Side-chain replacements in an antibody Fv against acyl carrier protein

The starting design was an antibody Fv set against a helical face and the adjoining acidic loops of acyl carrier protein. All structures and effects on binding were computed, and none was tested experimentally.

Starting design: VH: QVQLQESGPGLVKPSQTLSLTCSFSGFSPNPDYVNLGWIRQPSGKGLEWLAHIARGGRTDYNPSLKSRLTISKDTSKNQVSLKITSVTAADTAVYFCAHLHKKHLTFRYWGQGTLVTVSS VL: DIQMTQSTSSLSASVGDRVTITCRASQSISNYLNWYQQKPGKAVKLLIYYASFLLSGVPSRFSGSGSGTDYTLTISSLQQEDFATYFCQQGYSVPITFGQGTKLEIK

Target: MNDYLNELTLLFQEVLENEDINLTEETNANDIDEWDSINHIYLVVEIEKKFNIKFSSSQILEWKNVGDIITSIKEKMK

Folding the sequences together gives this model.
């Protein structure tokens, strides 16, 4: 089971204030209306807080979907 | 495109209730998800947050004014309203409505403001 | 309640100058700090959010920095259209509070 995907789903639901969000690794900003540029940064902030990590600007710019975010979390936690 | 338009009485007499309306459009399809706040600015002065209303009608009020403020949302009309009771000259200000990104309290889009003068 | 202080209420500068506006919070606000621009008769505009992120469409001569309690807005080369009043605002907690504003005037 992908524990990161479940944790991110709850975090997205809270930050974007939409309980209907159900993430897959393929989910991207085009799939969720509330995922705009301001909320993107606040999602990054809350992910960094939750996992006690810091992403580089290059990592954030390279993300295409939630799967890429999970990969970046795993890299930073090791 | 996002639009916010304040509407108010212009002139209100002391001790009366001030009623303001913000009409909004251009947001996501569900108007209940639109979070709006009211901010005021007396002439030549700073900005003072008054209240905001969020999804499901959840509200927060500036505690210094809470007893006099009521914020409400009519999603069928895409409107948010603010009432301020028992007004005095200190309530003379430009009143702005603004769209709030609620989790991190950021005002993304602002209306042009409407001047309300409290005078006899 | 978190007080936001902009120690300079008015600032005179010339086109082309580098201008720095400061903002201090009465407690740490963990970069939940926004900057707004206000011109007379115009809607207030968000410039910078989360201390340092520039809103899309805002000119790159604007930048924000700081952490904890101390934050700055910098305009690297002042343009005629930048003469305005600038407000900081903490987004850390309710009640939402603003700095008193810094009016930037042409010299």
């Amino acid at each position: 089971m992908n524990d990161y995907l479940n944790e991110l789903t709850l975090l997205f639901q809270e930050v974007l204030e939409n309980e209907d969000i159900n993430l897959t690794e393929e989910t991207n900003a085009n799939d969720i209306d509330e995922w705009d540029s301001i909320n993107h940064i606040y999602l990054v902030v809350e992910i960094e807080k939750k996992f006690n990590i810091k992403f580089s600007s290059s990592q954030i710019l390279e993300w295409k979907n939630v799967g890429d975010i999970i990969t970046s979390i795993k890299e930073k936690m090791k | 495109q996002v639009q916010l338009q304040e509407s108010g009485p212009g002139l209100v007499k002391p001790s009366q209730t001030l009623s303001l309306t913000c009409s909004f459009s251009g947001f996501s399809p569900n108007p209940d998800y639109v979070n709006l706040g009211w901010i005021r600015q007396p002439s030549g002065k700073g900005l003072e947050w008054l209240a905001h209303i969020a999804r499901g009608g959840r509200t927060d009020y500036n505690p210094s004014l809470k007893s006099r403020l009521t914020i409400s949302k009519d999603t069928s009309k895409n409107q948010v309203s603010l009432k301020i009771t028992s007004v005095t000259a200190a309530d003379t200000a430009v009143y702005f409505c603004a769209h709030l990104h609620k989790k991190h309290l950021t005002f993304r889009y602002w209306g042009q403001g409407t001047l309300v003068t409290v005078s006899s | 309640d978190i007080q936001m202080t902009q120690s300079t209420s008015s600032l005179s500068a010339s086109v082309g100058d580098r201008v720095t506006i400061t903002c201090r919070a009465s407690q740490s606000i963990s970069n939940y700090l926004n900057w707004y621009q206000q011109k007379p008769g115009k809607a207030v505009k968000l410039l910078i959010y989360y201390a340092s992120f520039l809103l899309s469409g805002v000119p790159s001569r604007f930048s924000g920095s700081g952490s904890g309690t101390d934050y700055t807005l910098t305009i690297s080369s002042l343009q005629q259209e930048d003469f305005a009043t600038y407000f900081c605002q903490q987004g850390y907690s309710v009640p939402i509070t603003f700095g008193q504003g810094t009016k930037l005037e042409i010299k």

Numbering is sequential along each chain; binder residues are marked heavy or light, and all others belong to the target. Light Tyr49, Tyr50 and Phe53 covered a hydrophobic patch formed by target Ile38, Ile41, Tyr42 and Val45, joined by heavy His104, Thr106 and Arg108 from CDR-H3. Heavy Lys103 formed a salt bridge with Glu14, while heavy Asn35 hydrogen-bonded to Glu17 and light Tyr32 to Glu46. This design was the first reference.

1. When heavy Arg55Gly/Arg108Phe and light Tyr50Val went into the binder, predicted affinity fell sharply. In the reference, heavy Arg108 lay against Ile38 and light Tyr50 against Tyr42 and Val45, while heavy Arg55 only grazed the target. The candidate could not be placed reliably, so poorer coverage of the patch was only a possible cause.

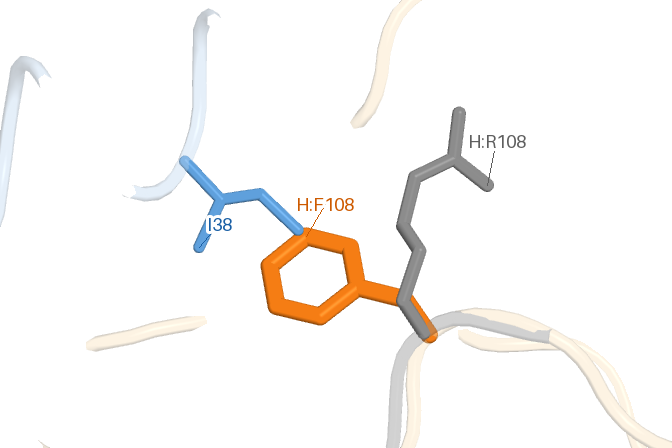
Heavy Arg108Phe overlaid on the reference pose beside target Ile38, with the old side chain gray, the new one orange and the target blue. These views use one predicted model apiece and draw its polar contacts as dashes; the description keeps to bonds found in a majority of the models.

2. According to the prediction, heavy Tyr33His and light Asn34Gly/Tyr50Ile made the binder far worse at holding the target. No dependable pose emerged. Heavy Tyr33 and light Asn34 had made marginal contacts, leaving the lost light Tyr50 ring, which had covered Tyr42 and Val45, a plausible contributor.

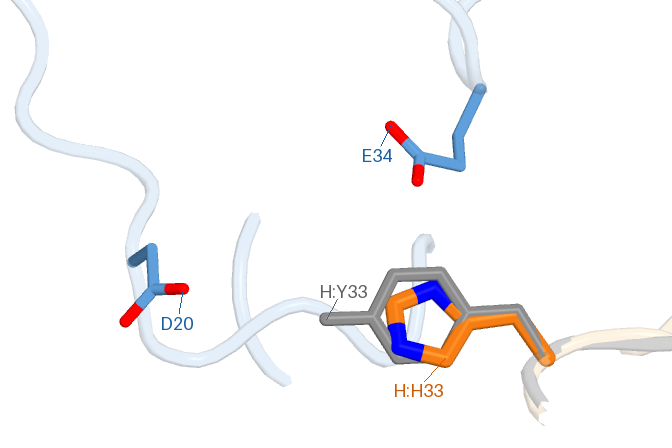
Heavy Tyr33His overlaid on the reference pose, with target Asp20 and Glu34.

3. For the heavy His101Trp/His104Ile/Arg108Leu candidate, the modelled interface bound far worse. These CDR-H3 positions had respectively brushed Asn39, packed against Tyr42 and Glu46, and rested on Ile38. Making all three more hydrophobic may have suited the patch's polar rim poorly, though the new geometry was uncertain.

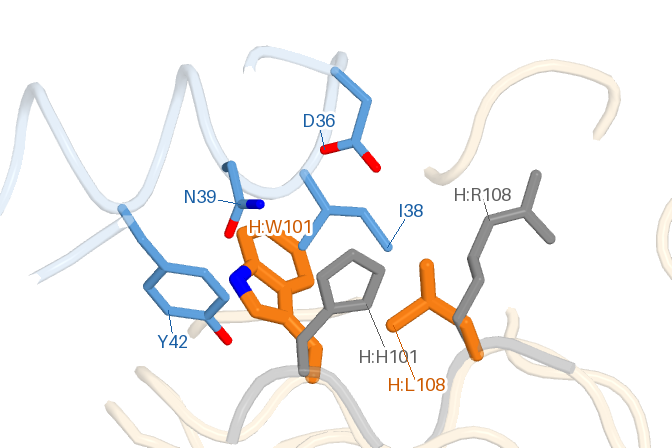
Heavy His101Trp/Arg108Leu overlaid on the reference pose, with target Asp36, Ile38, Asn39 and Tyr42.

4. With heavy Arg55Asn and light Tyr50Phe/Phe53His, expected affinity dropped steeply. In CDR-L2, light Tyr50 lost its hydroxyl, and light Phe53, which had covered Ile41, became smaller and more polar. Without a trustworthy pose, the contacts could not explain the loss.

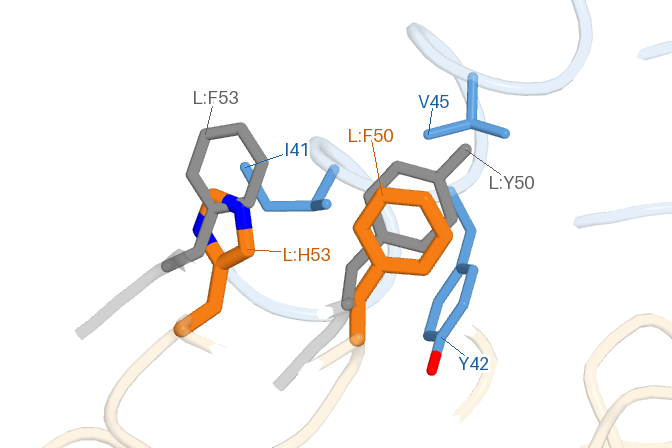
Light Tyr50Phe/Phe53His with target Ile41, Tyr42 and Val45.

5. Heavy Pro29Arg/Lys103Leu and light Leu55Val were predicted to leave the binder's hold about the same. Heavy Leu103 gave up the Glu14 salt bridge but packed against Glu14, Val15 and Glu46, while heavy Arg29 gained a bridge to Asp20. Gain and loss may have cancelled, and the reference was retained.

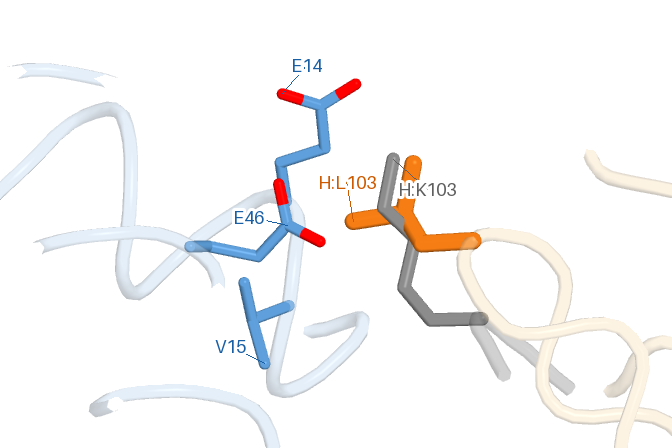
Heavy Lys103Leu with target Glu14, Val15 and Glu46.

6. The candidate carrying heavy Asn35Val and light Tyr32Leu/Leu55Pro bound far worse in the model. Its placement was unresolved, but neither valine nor leucine could supply the side-chain hydrogen bonds previously made to Glu17 and Glu46. Proline may also have strained CDR-L2.

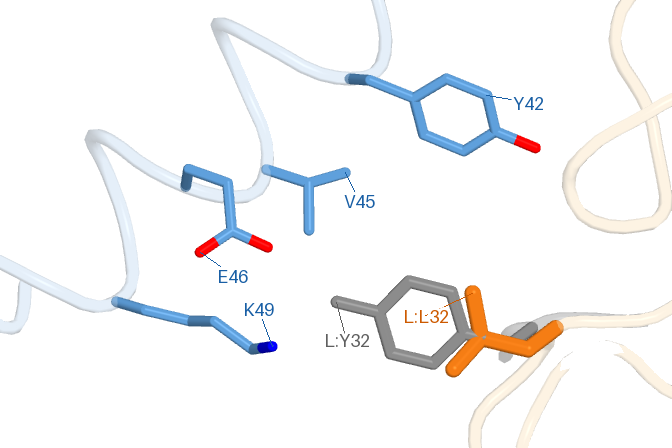
Light Tyr32Leu with target Tyr42, Val45, Glu46 and Lys49.

7. When heavy Tyr33Val/His104Pro and light Tyr32Phe were introduced, computed affinity fell. Light Phe32 lacked the hydroxyl for bonding to Glu46, and proline replaced a histidine that had lain against Tyr42 and Glu46. Either could have mattered, but no reliable pose was available to check.

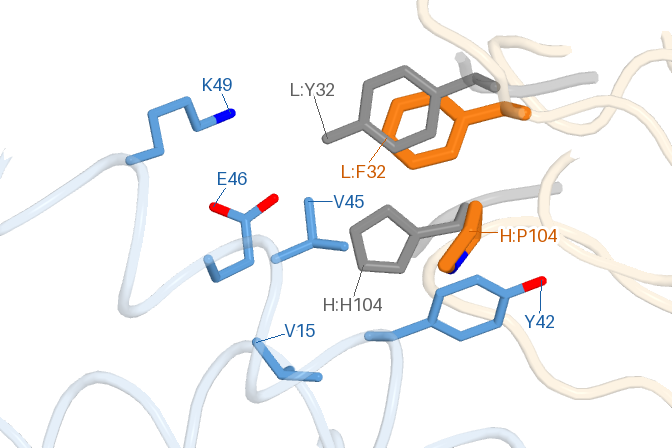
Heavy His104Pro and light Tyr32Phe with target Tyr42, Val45 and Glu46.

8. By prediction, heavy Pro29Tyr/His104Asn and light Tyr50Val made the binder much worse at holding the target. Heavy His104 and light Tyr50 had both met Tyr42, so shrinking them together may have uncovered that ring. The new arrangement remained uncertain.

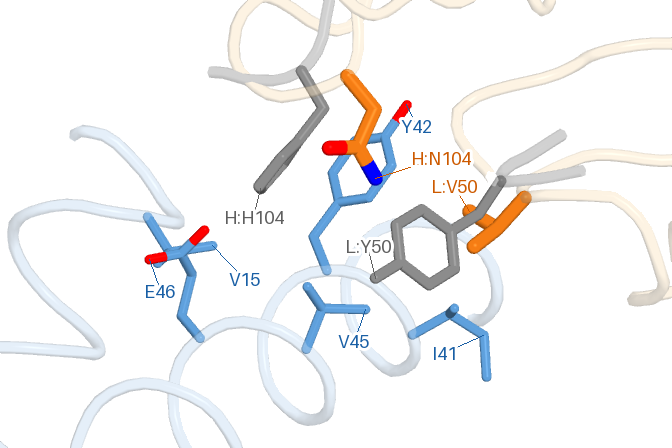
Heavy His104Asn and light Tyr50Val with target Tyr42, Val45 and Glu46.

9. For heavy Lys103His/His104Phe with light Phe53Tyr, the modelled interface bound about as before. Heavy Phe104 kept Tyr42 and exchanged Glu46 for Val45, and light Tyr53 still covered Ile41. Heavy His103 touched Glu14 without a salt bridge, perhaps offsetting the added hydrophobic contact. The starting design remained the reference.

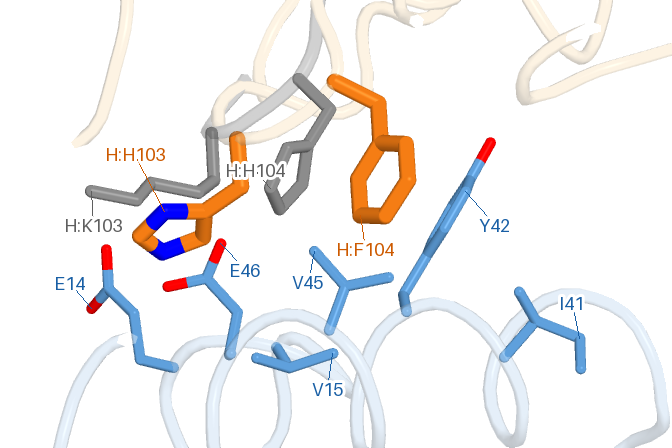
Heavy Lys103His/His104Phe, with the old binder overlaid on the new pose, near target Glu14, Tyr42, Val45 and Glu46.

10. With heavy Pro29Gln/Lys102Arg/His104Phe in the binder, predicted affinity rose. Heavy Phe104 reached Val45 while keeping Tyr42 and Glu46, consistent with a larger nonpolar ring fitting this helix. Heavy Arg102 made a backbone hydrogen bond to Glu17, which the lysine had only skimmed, whereas heavy Gln29 made glancing contacts. Credit could not be divided, and all three entered the new reference.

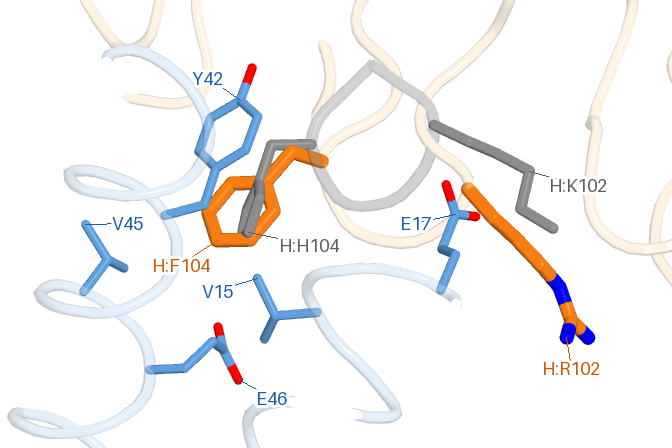
Heavy Lys102Arg/His104Phe with target Glu17, Tyr42, Val45 and Glu46.

11. According to the prediction, heavy Arg55Lys and light Leu33Phe/Phe53Tyr made the binder better at holding the target. Heavy Lys55 preserved the Glu19 salt bridge that arginine had by then formed, light Tyr53 stayed on Ile41, and light position 33 had no steady target contact before or after. The contacts did not explain the gain. This candidate became the reference.

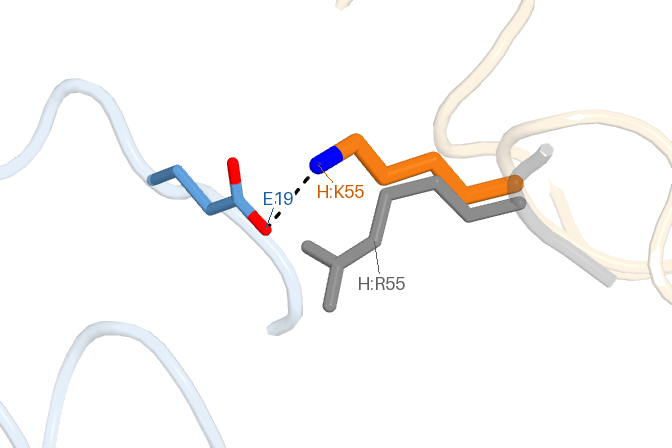
Heavy Arg55Lys with target Glu19.

12. The heavy Tyr33Phe/Leu100Asp/Phe104Leu interface was computed to bind far worse. Heavy Leu104 kept Tyr42 but lost Val45 and Glu46, and heavy Phe33 traded packing against Glu19 for Glu17. Heavy Asp100 made no steady target contact and put a negative charge where leucine had grazed Glu17, possibly causing repulsion. Heavy His101 also lost its hydrogen bond to the Val15 backbone.

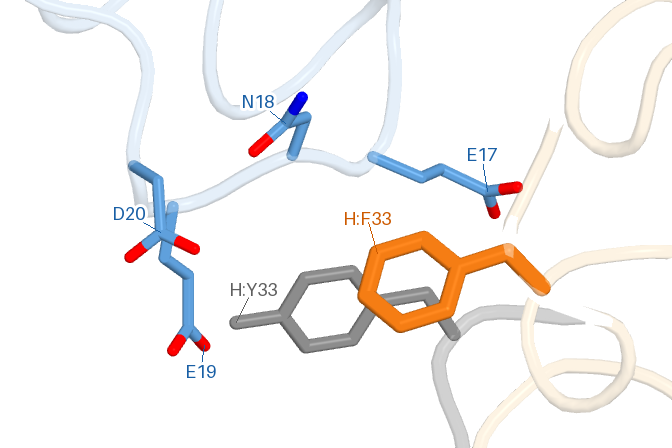
Heavy Tyr33Phe with target Glu17, Asn18, Glu19 and Asp20.

13. When heavy Asn30Pro/Leu100Val/Lys103Thr went in, expected affinity increased. Heavy Thr103 replaced salt bridges to Glu14 and Glu46 with a hydrogen bond to Glu14. Heavy Pro30 and Val100 scarcely met the target, yet nearby heavy Gln29 bonded to the Leu16 backbone, heavy Tyr33 reached Asp20, and heavy Arg102 packed against Glu14. The loops may have settled more snugly, and this design became the reference.

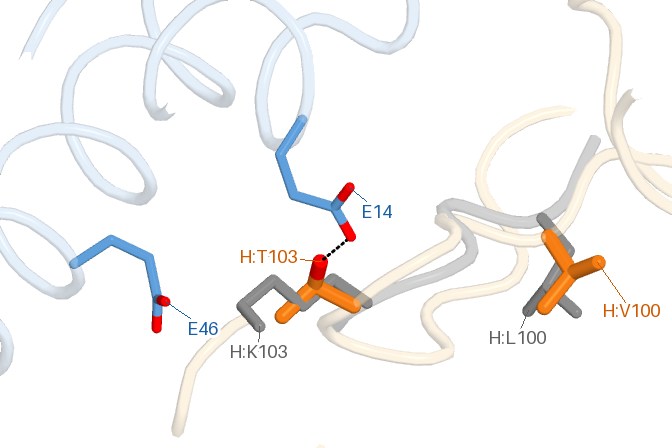
Heavy Leu100Val/Lys103Thr with target Glu14 and Glu46.

14. Heavy Phe104Gly/Arg108Leu and light Tyr50Leu were predicted to weaken the binder's hold greatly. Heavy Gly104 lost nearly all the ring's packing, and heavy Leu108 lost a salt bridge to Asp36 and most contact with Ile38. Light Leu50 did meet Tyr42 and Val45, but the pose shifted and CDR-H1 lost hydrogen bonds to Leu16 and Glu34.

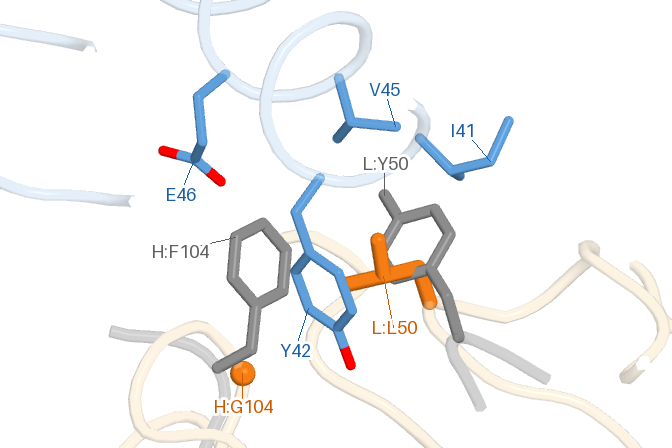
Heavy Phe104Gly and light Tyr50Leu with target Ile41, Tyr42, Val45 and Glu46.

15. For heavy Pro30Tyr/Asn35Tyr/Thr103Tyr, the modelled interface bound much worse. Heavy Tyr30 and Tyr103 hydrogen-bonded to target Asp20 and Glu14, respectively, but heavy Tyr35 lost the Glu17 bond and heavy Tyr33 let go of Asp20. The bulky rings may have disrupted a closely fitted polar network.

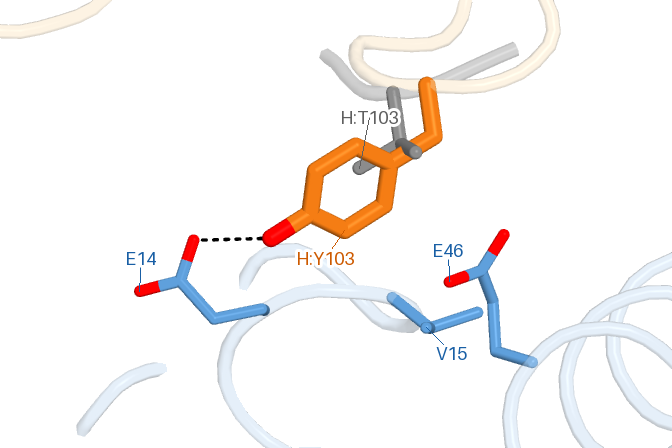
Heavy Thr103Tyr with target Glu14, Val15 and Glu46.

16. With heavy Gln29Val/Thr103His and light Tyr49Val, computed affinity declined. Heavy Val29 lost the bond to the Leu16 backbone, and heavy His103 bonded to Glu46 instead of Glu14. Light Val49 kept Tyr42 but seemed too short to reach Ile38 and Ile41 as the tyrosine had.

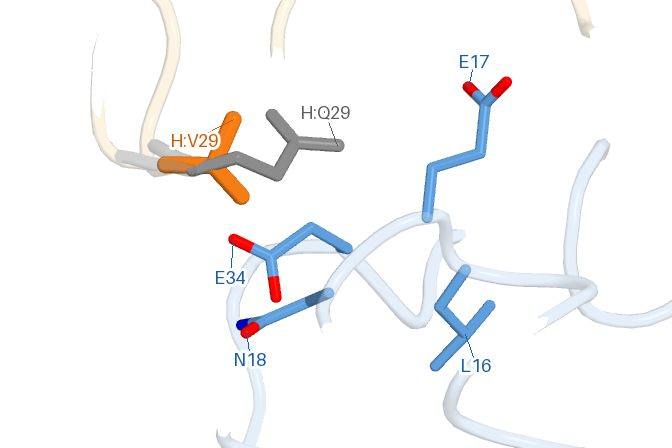
Heavy Gln29Val with target Leu16, Glu17, Asn18 and Glu34.

17. In the prediction, heavy Pro30Ala/Arg102Asn and light Tyr49Glu left the binder far worse at holding the target. Heavy Arg102 had formed salt bridges with Glu14 and Glu19, and light Tyr49 had covered the hydrophobic patch. No credible pose emerged, but removing a positive charge and adding a negative one probably suited this acidic target poorly.

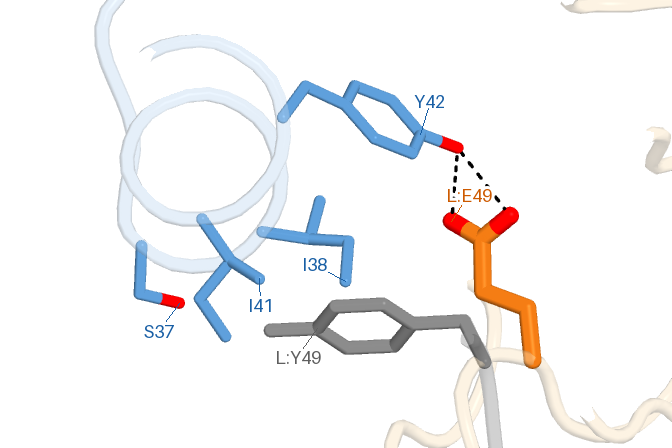
Light Tyr49Glu with target Ser37, Ile38, Ile41 and Tyr42.

18. The candidate with heavy His101Val/Arg108Val and light Tyr49Val was expected to bind far worse. Its position on the target was unclear. Valine could reproduce neither the histidine's hydrogen bond to the Val15 backbone nor the arginine's Asp36 salt bridge, and likely covered less of Ile38, Ile41 and Tyr42.

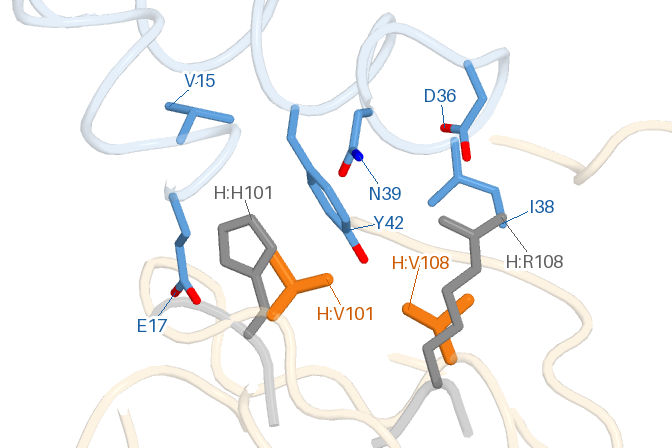
Heavy His101Val/Arg108Val with target Val15, Glu17, Asp36, Ile38 and Tyr42.

Candidate 13 was the best overall, with a confidently modelled interface and far better predicted binding than the start. It carried heavy Pro29Gln/Asn30Pro/Arg55Lys/Leu100Val/Lys102Arg/Lys103Thr/His104Phe and light Leu33Phe/Phe53Tyr.

Final design: VH: QVQLQESGPGLVKPSQTLSLTCSFSGFSQPPDYVNLGWIRQPSGKGLEWLAHIAKGGRTDYNPSLKSRLTISKDTSKNQVSLKITSVTAADTAVYFCAHVHRTFLTFRYWGQGTLVTVSS VL: DIQMTQSTSSLSASVGDRVTITCRASQSISNYFNWYQQKPGKAVKLLIYYASYLLSGVPSRFSGSGSGTDYTLTISSLQQEDFATYFCQQGYSVPITFGQGTKLEIK

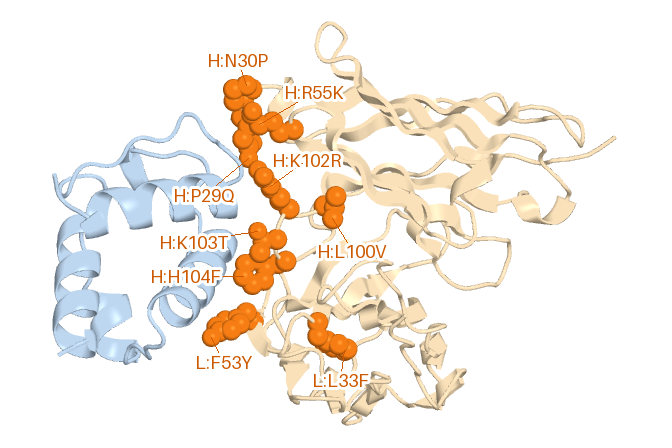
The final complex, with the target pale blue, the binder pale orange and side chains that differ from the start as orange spheres.

Because replacements always came in groups, preferences at single positions remained inferences. Over target Ile38, Ile41, Tyr42 and Val45, the predictions favored aromatic rings: phenylalanine at heavy 104, tyrosine at light 49 and 50, and tyrosine or phenylalanine at light 53. Around this patch they favored positive charges, with heavy Lys55 facing Glu19, heavy Arg102 facing Glu14 and Glu19, and heavy Arg108 facing Asp36.

They also favored a network of hydrogen bonds: heavy Gln29 and His101 to the target backbone, heavy Tyr33 to Asp20, heavy Asn35 and His99 to Glu17, heavy Ser28 to Glu34, and heavy Thr106 to Tyr42. Not every acid needed another positive charge, since threonine sufficed at heavy 103. The predictions disfavored combinations that shrank the rings over the patch, stripped hydrogen-bonding groups from heavy 33, 35 or 101, made heavy 108 hydrophobic, or brought new carboxylates near this already acidic surface.